# A helical minibinder against an FeS cluster biogenesis domain

The target is an FeS cluster biogenesis domain-containing protein from Bacillales, possibly represented here by just one domain. Its site is a stretch of loop and short helix where basic side chains and exposed backbone lie beside a hydrophobic patch. All structures and changes in binding described here are computed predictions, not experimental observations.

Target sequence: MMNITITDRANQALEELNTVENSLLKLKYETEGCGCVVSGVNELWVVTAPDVDDIFIETNGTPILVERSKRVFLDEALTVDYSDVTQMFMLKSPNQILNPRMRLLNKVNVR

Starting binder, 65 residues: SELEEILEKFREPPDDADLMEEEYEELLDFYDEIPDDPNFSEEDRRELKEFMRRFYRRYMEVLNQ

In silico complex, binder last:
């Protein structure tokens, strides 16, 4: 099964940047925003509830939501890291870097 | 093999978004079963995953037509 590890740096950054109480964290595979239908970008979303396609993935900390239908675009072992130099998150696996500059977006009360 | 039967069943997806969605859900159900099946190797899992990626991308193309 898929597993996600959150590094200490990423966990500290999440504590500082996510100020929404009782929120959930979601690893989104975003397919909009470039005009290319087949490309997607990994993002971290702060949400209040799972969407219908979401499942919880266990981590070394808080569980993270992942879209069930889009799991095929991820790897089985993932790491969420954070860079103080870029001030961006990073999504990687042992095999590749999926997104070296991953944004944290607050989706609570948006749209 | 069971993998070969699955891949052959879905090899030629329809050009209909509703039908493709139904077929992809069936593929997702198989994908969820593979971790529990000792007859599926890591290579088989990877092959199914790559097939499902191609299927999903085609599905998105059909949706945008």

From the binder's helix 2, E25, D29 and D32 form salt bridges with target R68 and, in D32's case, R71, while Y24 and L28 rest against target S69. From helix 3, K49, M52, R53, Y56 and R57 cover target V72 and F73. Each round modifies the reference, meaning the best design so far.

## Round 1: L28H/D32S/P35A/K49R

Benchmarked against the reference, the L28H/D32S/P35A/K49R variant ranks far lower for predicted binding. It has no reliably modelled pose, so its contacts are unknown. In the reference, binder L28 lies against target R68 and S69, D32 pairs with both arginines, and K49 touches V72 and hydrogen-bonds to the L74 backbone. P35 only grazes target M1. Losing nonpolar packing and a charge together could be costly, but no single replacement can be blamed.

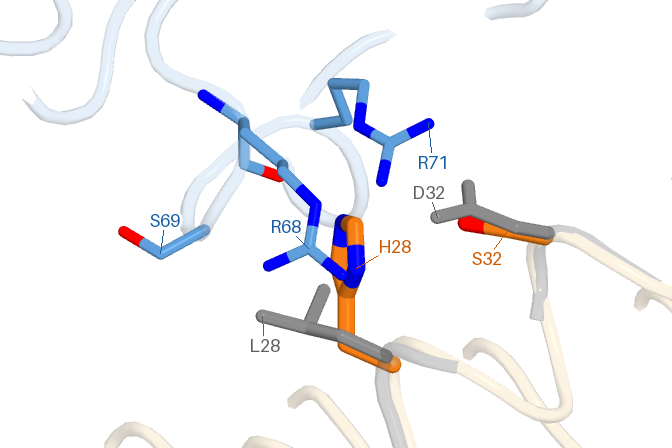
L28H and D32S overlaid on the earlier pose near target R68, S69 and R71, with old side chains gray, new ones orange and target residues blue. In every panel, a dashed line is a polar contact in that particular model; the text follows the consensus of the predictions, so the two can differ.

## Round 2: Y24V/P35E

For Y24V/P35E, predicted affinity is sharply down, and the binder cannot be placed with confidence. Binder Y24 on helix 2 leans on target S69 and hydrogen-bonds to its backbone. Valine has neither the reach nor the hydroxyl to do the same. That is a plausible cause, although the glutamate at peripheral position 35 may also contribute.

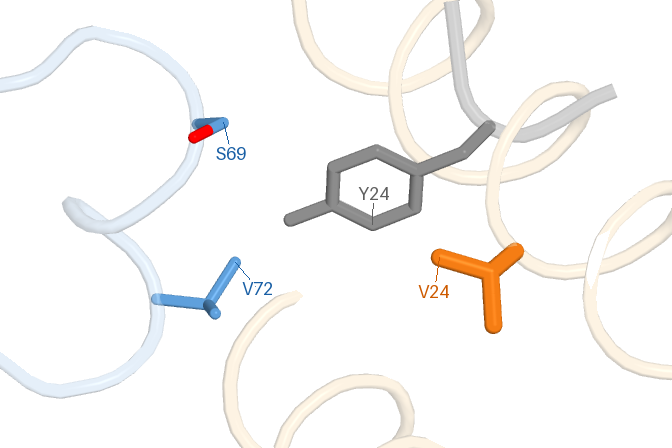
Y24V beside target S69 and V72.

## Round 3: N39R

With N39R, the binder is predicted to bind the target more tightly, and this variant becomes the reference. Position 39 lies in a binder loop, where neither asparagine nor arginine makes a lasting target contact. Elsewhere, binder L28 and D29 lose touch with target R68. The contacts do not explain the gain.

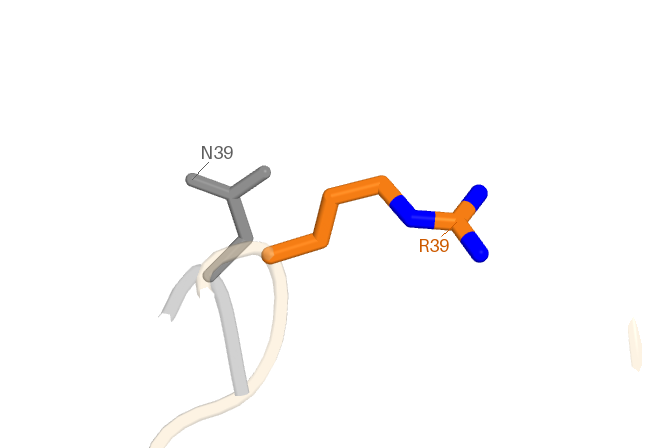
N39R in the superimposed binders, with no target residue close enough to draw.

## Round 4: L28I/D32E/K49H/R53E

Set against the new reference, L28I/D32E/K49H/R53E ranks far lower in predicted binding and yields no dependable pose. The replacements at binder positions 28 and 32 keep the chemistry but alter the shape facing target S69 and R71. On helix 3, histidine is shorter than K49, and glutamate cannot donate the hydrogen bond that R53 offers the backbone of target V72. The four effects cannot be separated.

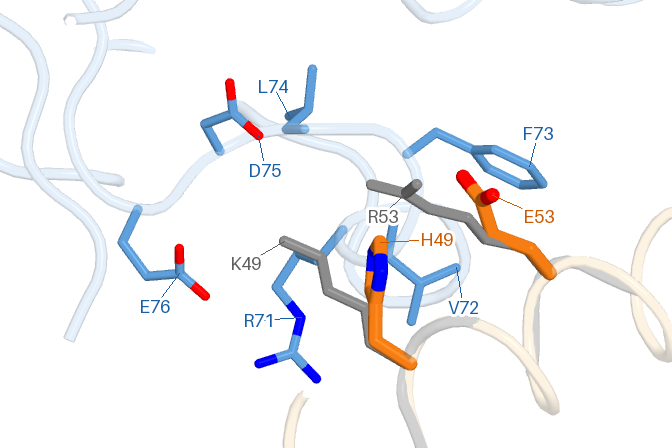
K49H and R53E overlaid on the earlier pose, along target R71 to E76.

## Round 5: D32A

D32A brings predicted affinity down. Binder D32 on helix 2 forms a salt bridge with target R71, whereas alanine makes no persistent contact. Binder Y31 now settles against R71, but this evidently does not compensate. Because the replacement is made alone, it suggests that a carboxylate opposite this arginine is useful.

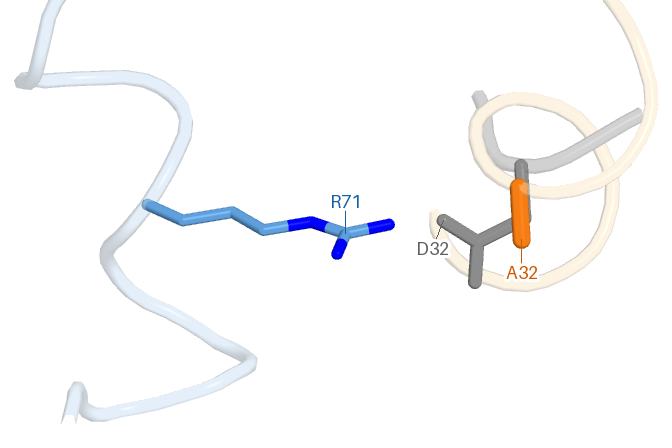
D32A facing target R71.

## Round 6: R53L

With R53L, the binder is expected to hold the target far less tightly, and no convincing pose emerges. Binder R53 both lies across target V72 and F73 and hydrogen-bonds to the V72 backbone. Leucine might seem suited to such a hydrophobic patch, but it is shorter and its side chain has no donor. The likely lesson is that this position needs arginine's long stem together with its polar tip.

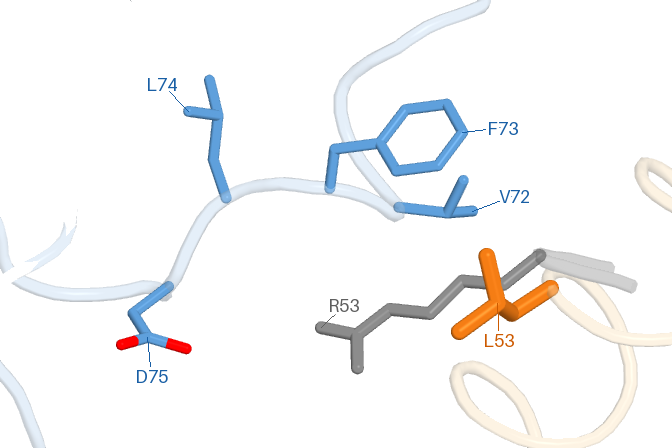
R53L beside target V72, F73, L74 and D75.

## Round 7: Y24N/K49Y

Compared with the reference, the Y24N/K49Y variant ranks far lower for predicted binding, and its placement is uncertain. Asparagine can form hydrogen bonds, but probably cannot span the distance from binder position 24 to target S69. At position 49, a bulky ring replaces the flexible lysine that runs past target V72 to the L74 backbone. Either change could be responsible.

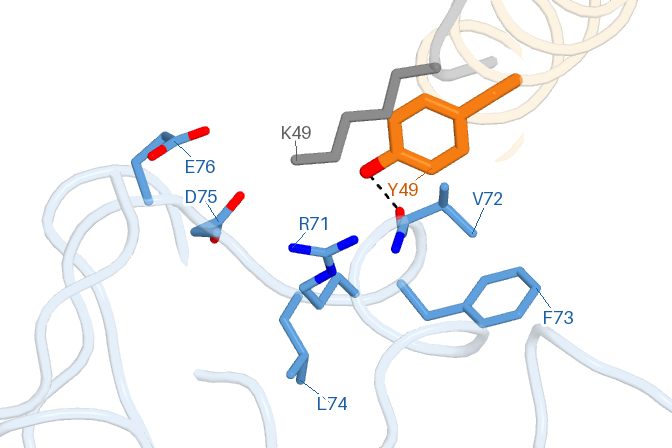
K49Y alongside target R71 to E76.

## Round 8: L28K/N64V

Predicted affinity falls steeply for L28K/N64V, with no trustworthy pose to inspect. Binder L28 sits against target S69, and a lysine there would bring positive charge close to target R68 and R71. Binder N64, near the end of helix 3, only brushes target V37. Repulsion at position 28 is the more natural suspect, though it is not tested separately.

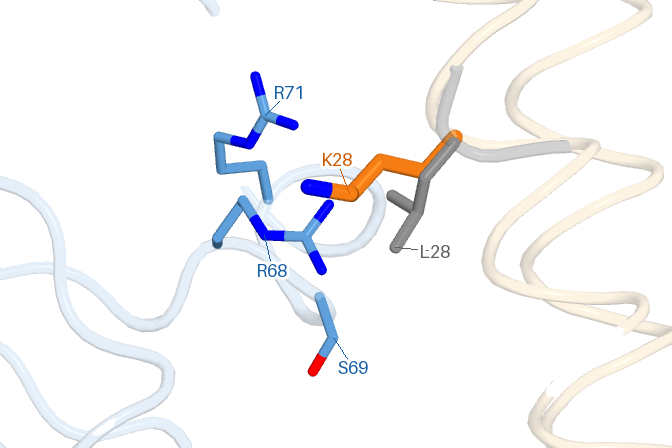
L28K overlaid on the earlier pose near target R68, S69 and R71.

## Round 9: E25W

With E25W, the binder appears in the model to bind about as tightly as before, and the reference is unchanged. Binder E25 gives up its salt bridge with target R68, and the tryptophan only skims that residue and target D53. Meanwhile, binder D29 and D32 both pair with R68. Neighboring acids on helix 2 thus seem able to stand in for E25.

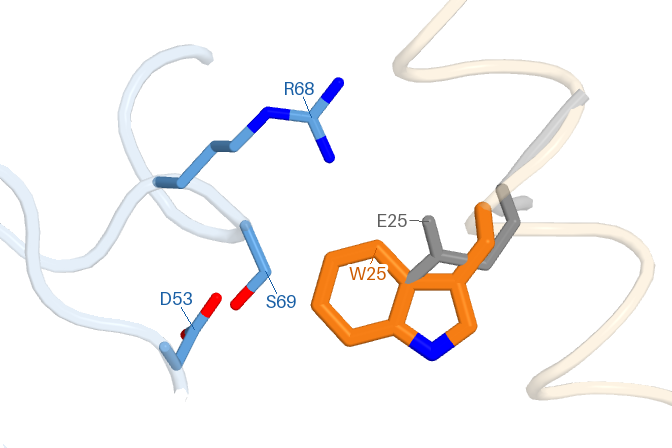
E25W near target D53, R68 and S69.

## Round 10: L28Y/Y56W

Next to the reference, L28Y/Y56W ranks far lower for computed binding and lacks a well-defined pose. Both replacements enlarge residues that already meet the target: binder L28 against S69, and binder Y56 against K70 and F73. Crowding is a reasonable inference, but it could arise at either position.

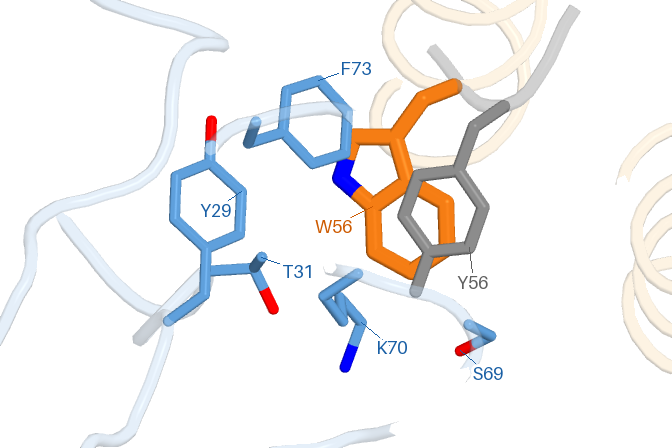
Y56W among target Y29, T31, S69, K70 and F73.

## Round 11: E25R/D32L/R53T/R57I

For E25R/D32L/R53T/R57I, expected affinity drops heavily and the binding geometry is unresolved. Helix 2 loses the acids paired with target R68 and R71, one of them to a positive charge. On helix 3, short branched side chains replace both arginines that lie on target F73. The result agrees with the single replacements at binder positions 32 and 53, and says little about the other two.

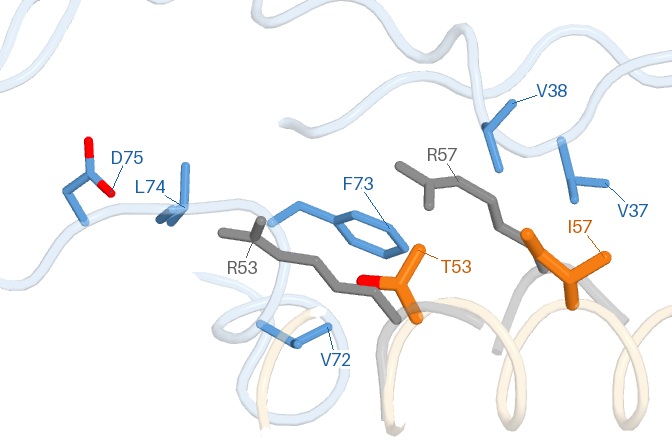
R53T and R57I near target V37, V38 and V72 to D75.

## Round 12: R45Y/R46Q

With R45Y/R46Q, the binder is predicted to grip the target more tightly, and both replacements pass into the reference. Neither helix 3 arginine has a stable target contact beforehand. The new Y45 rests against target E76 and hydrogen-bonds to it, while Q46 stays out of contact. Binder L28 and D29 also regain target R68, and Y31 meets R71. A tyrosine hydroxyl suits a carboxylate and offers an attractive explanation, but Y45 is not tested without Q46.

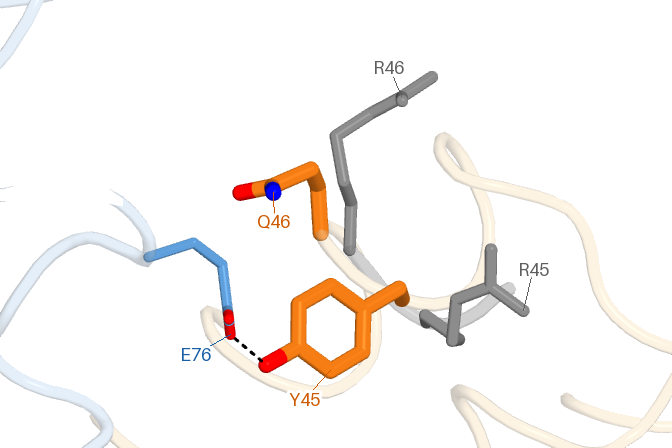
R45Y and R46Q near target E76.

## Round 13: L28F/R53L

Benchmarked against the updated reference, L28F/R53L ranks far lower for predicted binding and gives no credible pose. Phenylalanine adds bulk where binder L28 fits against target R68 and S69, while leucine removes the R53 hydrogen bond to target V72. R53L alone has a similarly large predicted cost in round 6, so this round reveals little about phenylalanine itself.

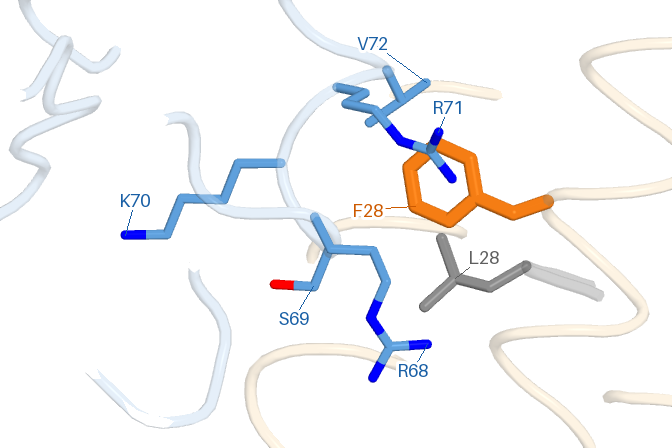
L28F beside target R68 to V72.

## Round 14: L28F/Y31R/Y45R/K49Q

Computed affinity is far down for L28F/Y31R/Y45R/K49Q, and the complex cannot be modelled reliably. Besides enlarging binder L28, the set puts a positive charge where Y31 touches target R71 and V72. It also removes the tyrosine bonded to target E76 and shortens the side chain reaching the L74 backbone. Earlier references dock well with R45, so that reversion is unlikely to be the whole cause.

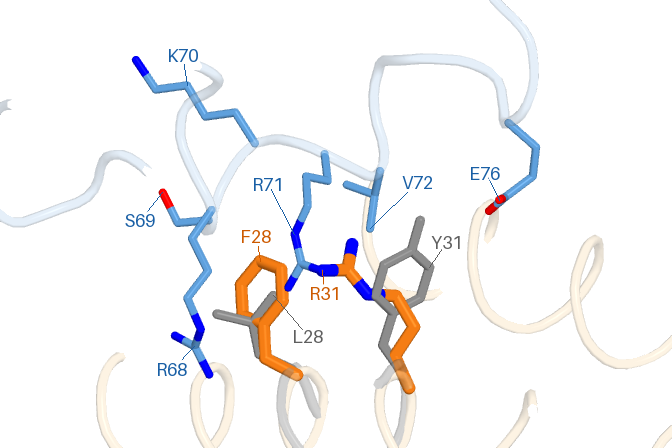
L28F and Y31R overlaid on the earlier pose, near target R68 to V72 and E76.

## Round 15: E12N/Y31L/D36V/L63K

With E12N/Y31L/D36V/L63K, the modelled binder holds the target more tightly, and all four replacements are carried forward. Binder positions 12, 36 and 63, in a loop, helix 2 and helix 3 respectively, make no sustained target contact before or after. L31 only grazes target R71 and V72, where tyrosine makes fuller contact. Binder D32 regains its salt bridge with target R68, while R57 leaves F73. The added bridge may help, but the contacts do not identify which replacement matters.

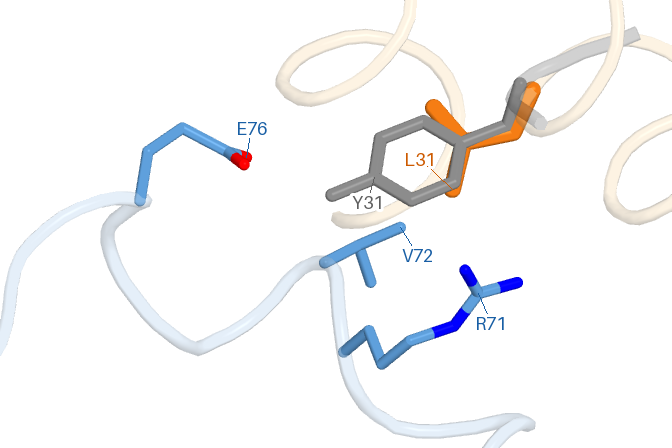
Y31L near target R71, V72 and E76.

## Round 16: E23M

Judged against the reference, the E23M variant ranks about equally for predicted binding and is not kept. Although binder position 23 adjoins Y24 on helix 2, neither glutamate nor methionine engages the target there, which fits the indifferent result.

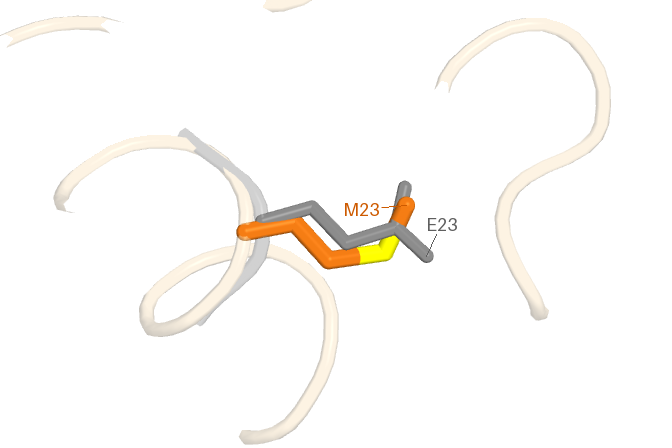
E23M, with no target residue near enough to be shown.

## The final design and what the target favors

The best design overall is that of round 15, carrying E12N/Y31L/D36V/N39R/R45Y/R46Q/L63K. Its predicted binding is far better than that of the starting binder, and its interface is modelled with confidence.

Final sequence: SELEEILEKFRNPPDDADLMEEEYEELLDFLDEIPVDPRFSEEDYQELKEFMRRFYRRYMEVKNQ

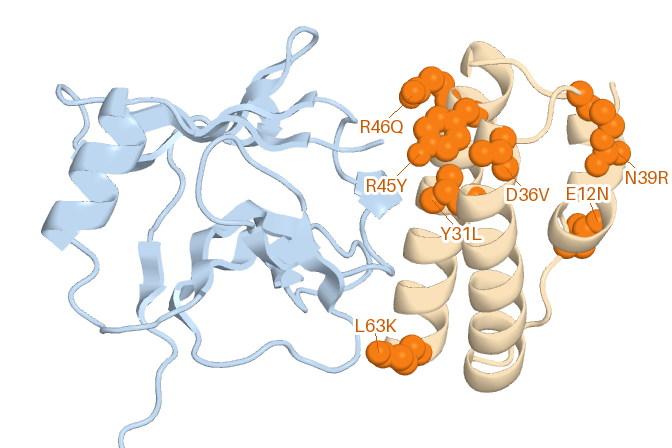
The final complex, with the target pale blue, the binder pale orange and side chains that differ from the start as orange spheres.

On helix 2, the predictions favor acids facing target R68 and R71. Binder D32 has the clearest support, while E25 appears replaceable when D29 and D32 are present. They also favor keeping Y24 for the backbone of target S69 and the compact, nonpolar L28 beside it, although those two are only ever changed in combination.

On helix 3, the predictions favor long side chains that lie across the hydrophobic patch and end in a hydrogen-bond donor. Binder R53, reaching the backbone of target V72, is the strongest case. K49 plays a similar part at target L74 and, in the final complex, forms a salt bridge with E76, which Y45 also engages. Binder M52, Y56 and M60 supply packing against target V72, F73 and V38 respectively.

The predictions argue against shortening R53 or stripping the charge from D32. More tentatively, they disfavor extra bulk at binder positions 28 and 56, and positive charge directly opposite the target's arginines. Every predicted gain leaves the original core side chains in place and changes positions at the rim or away from the interface.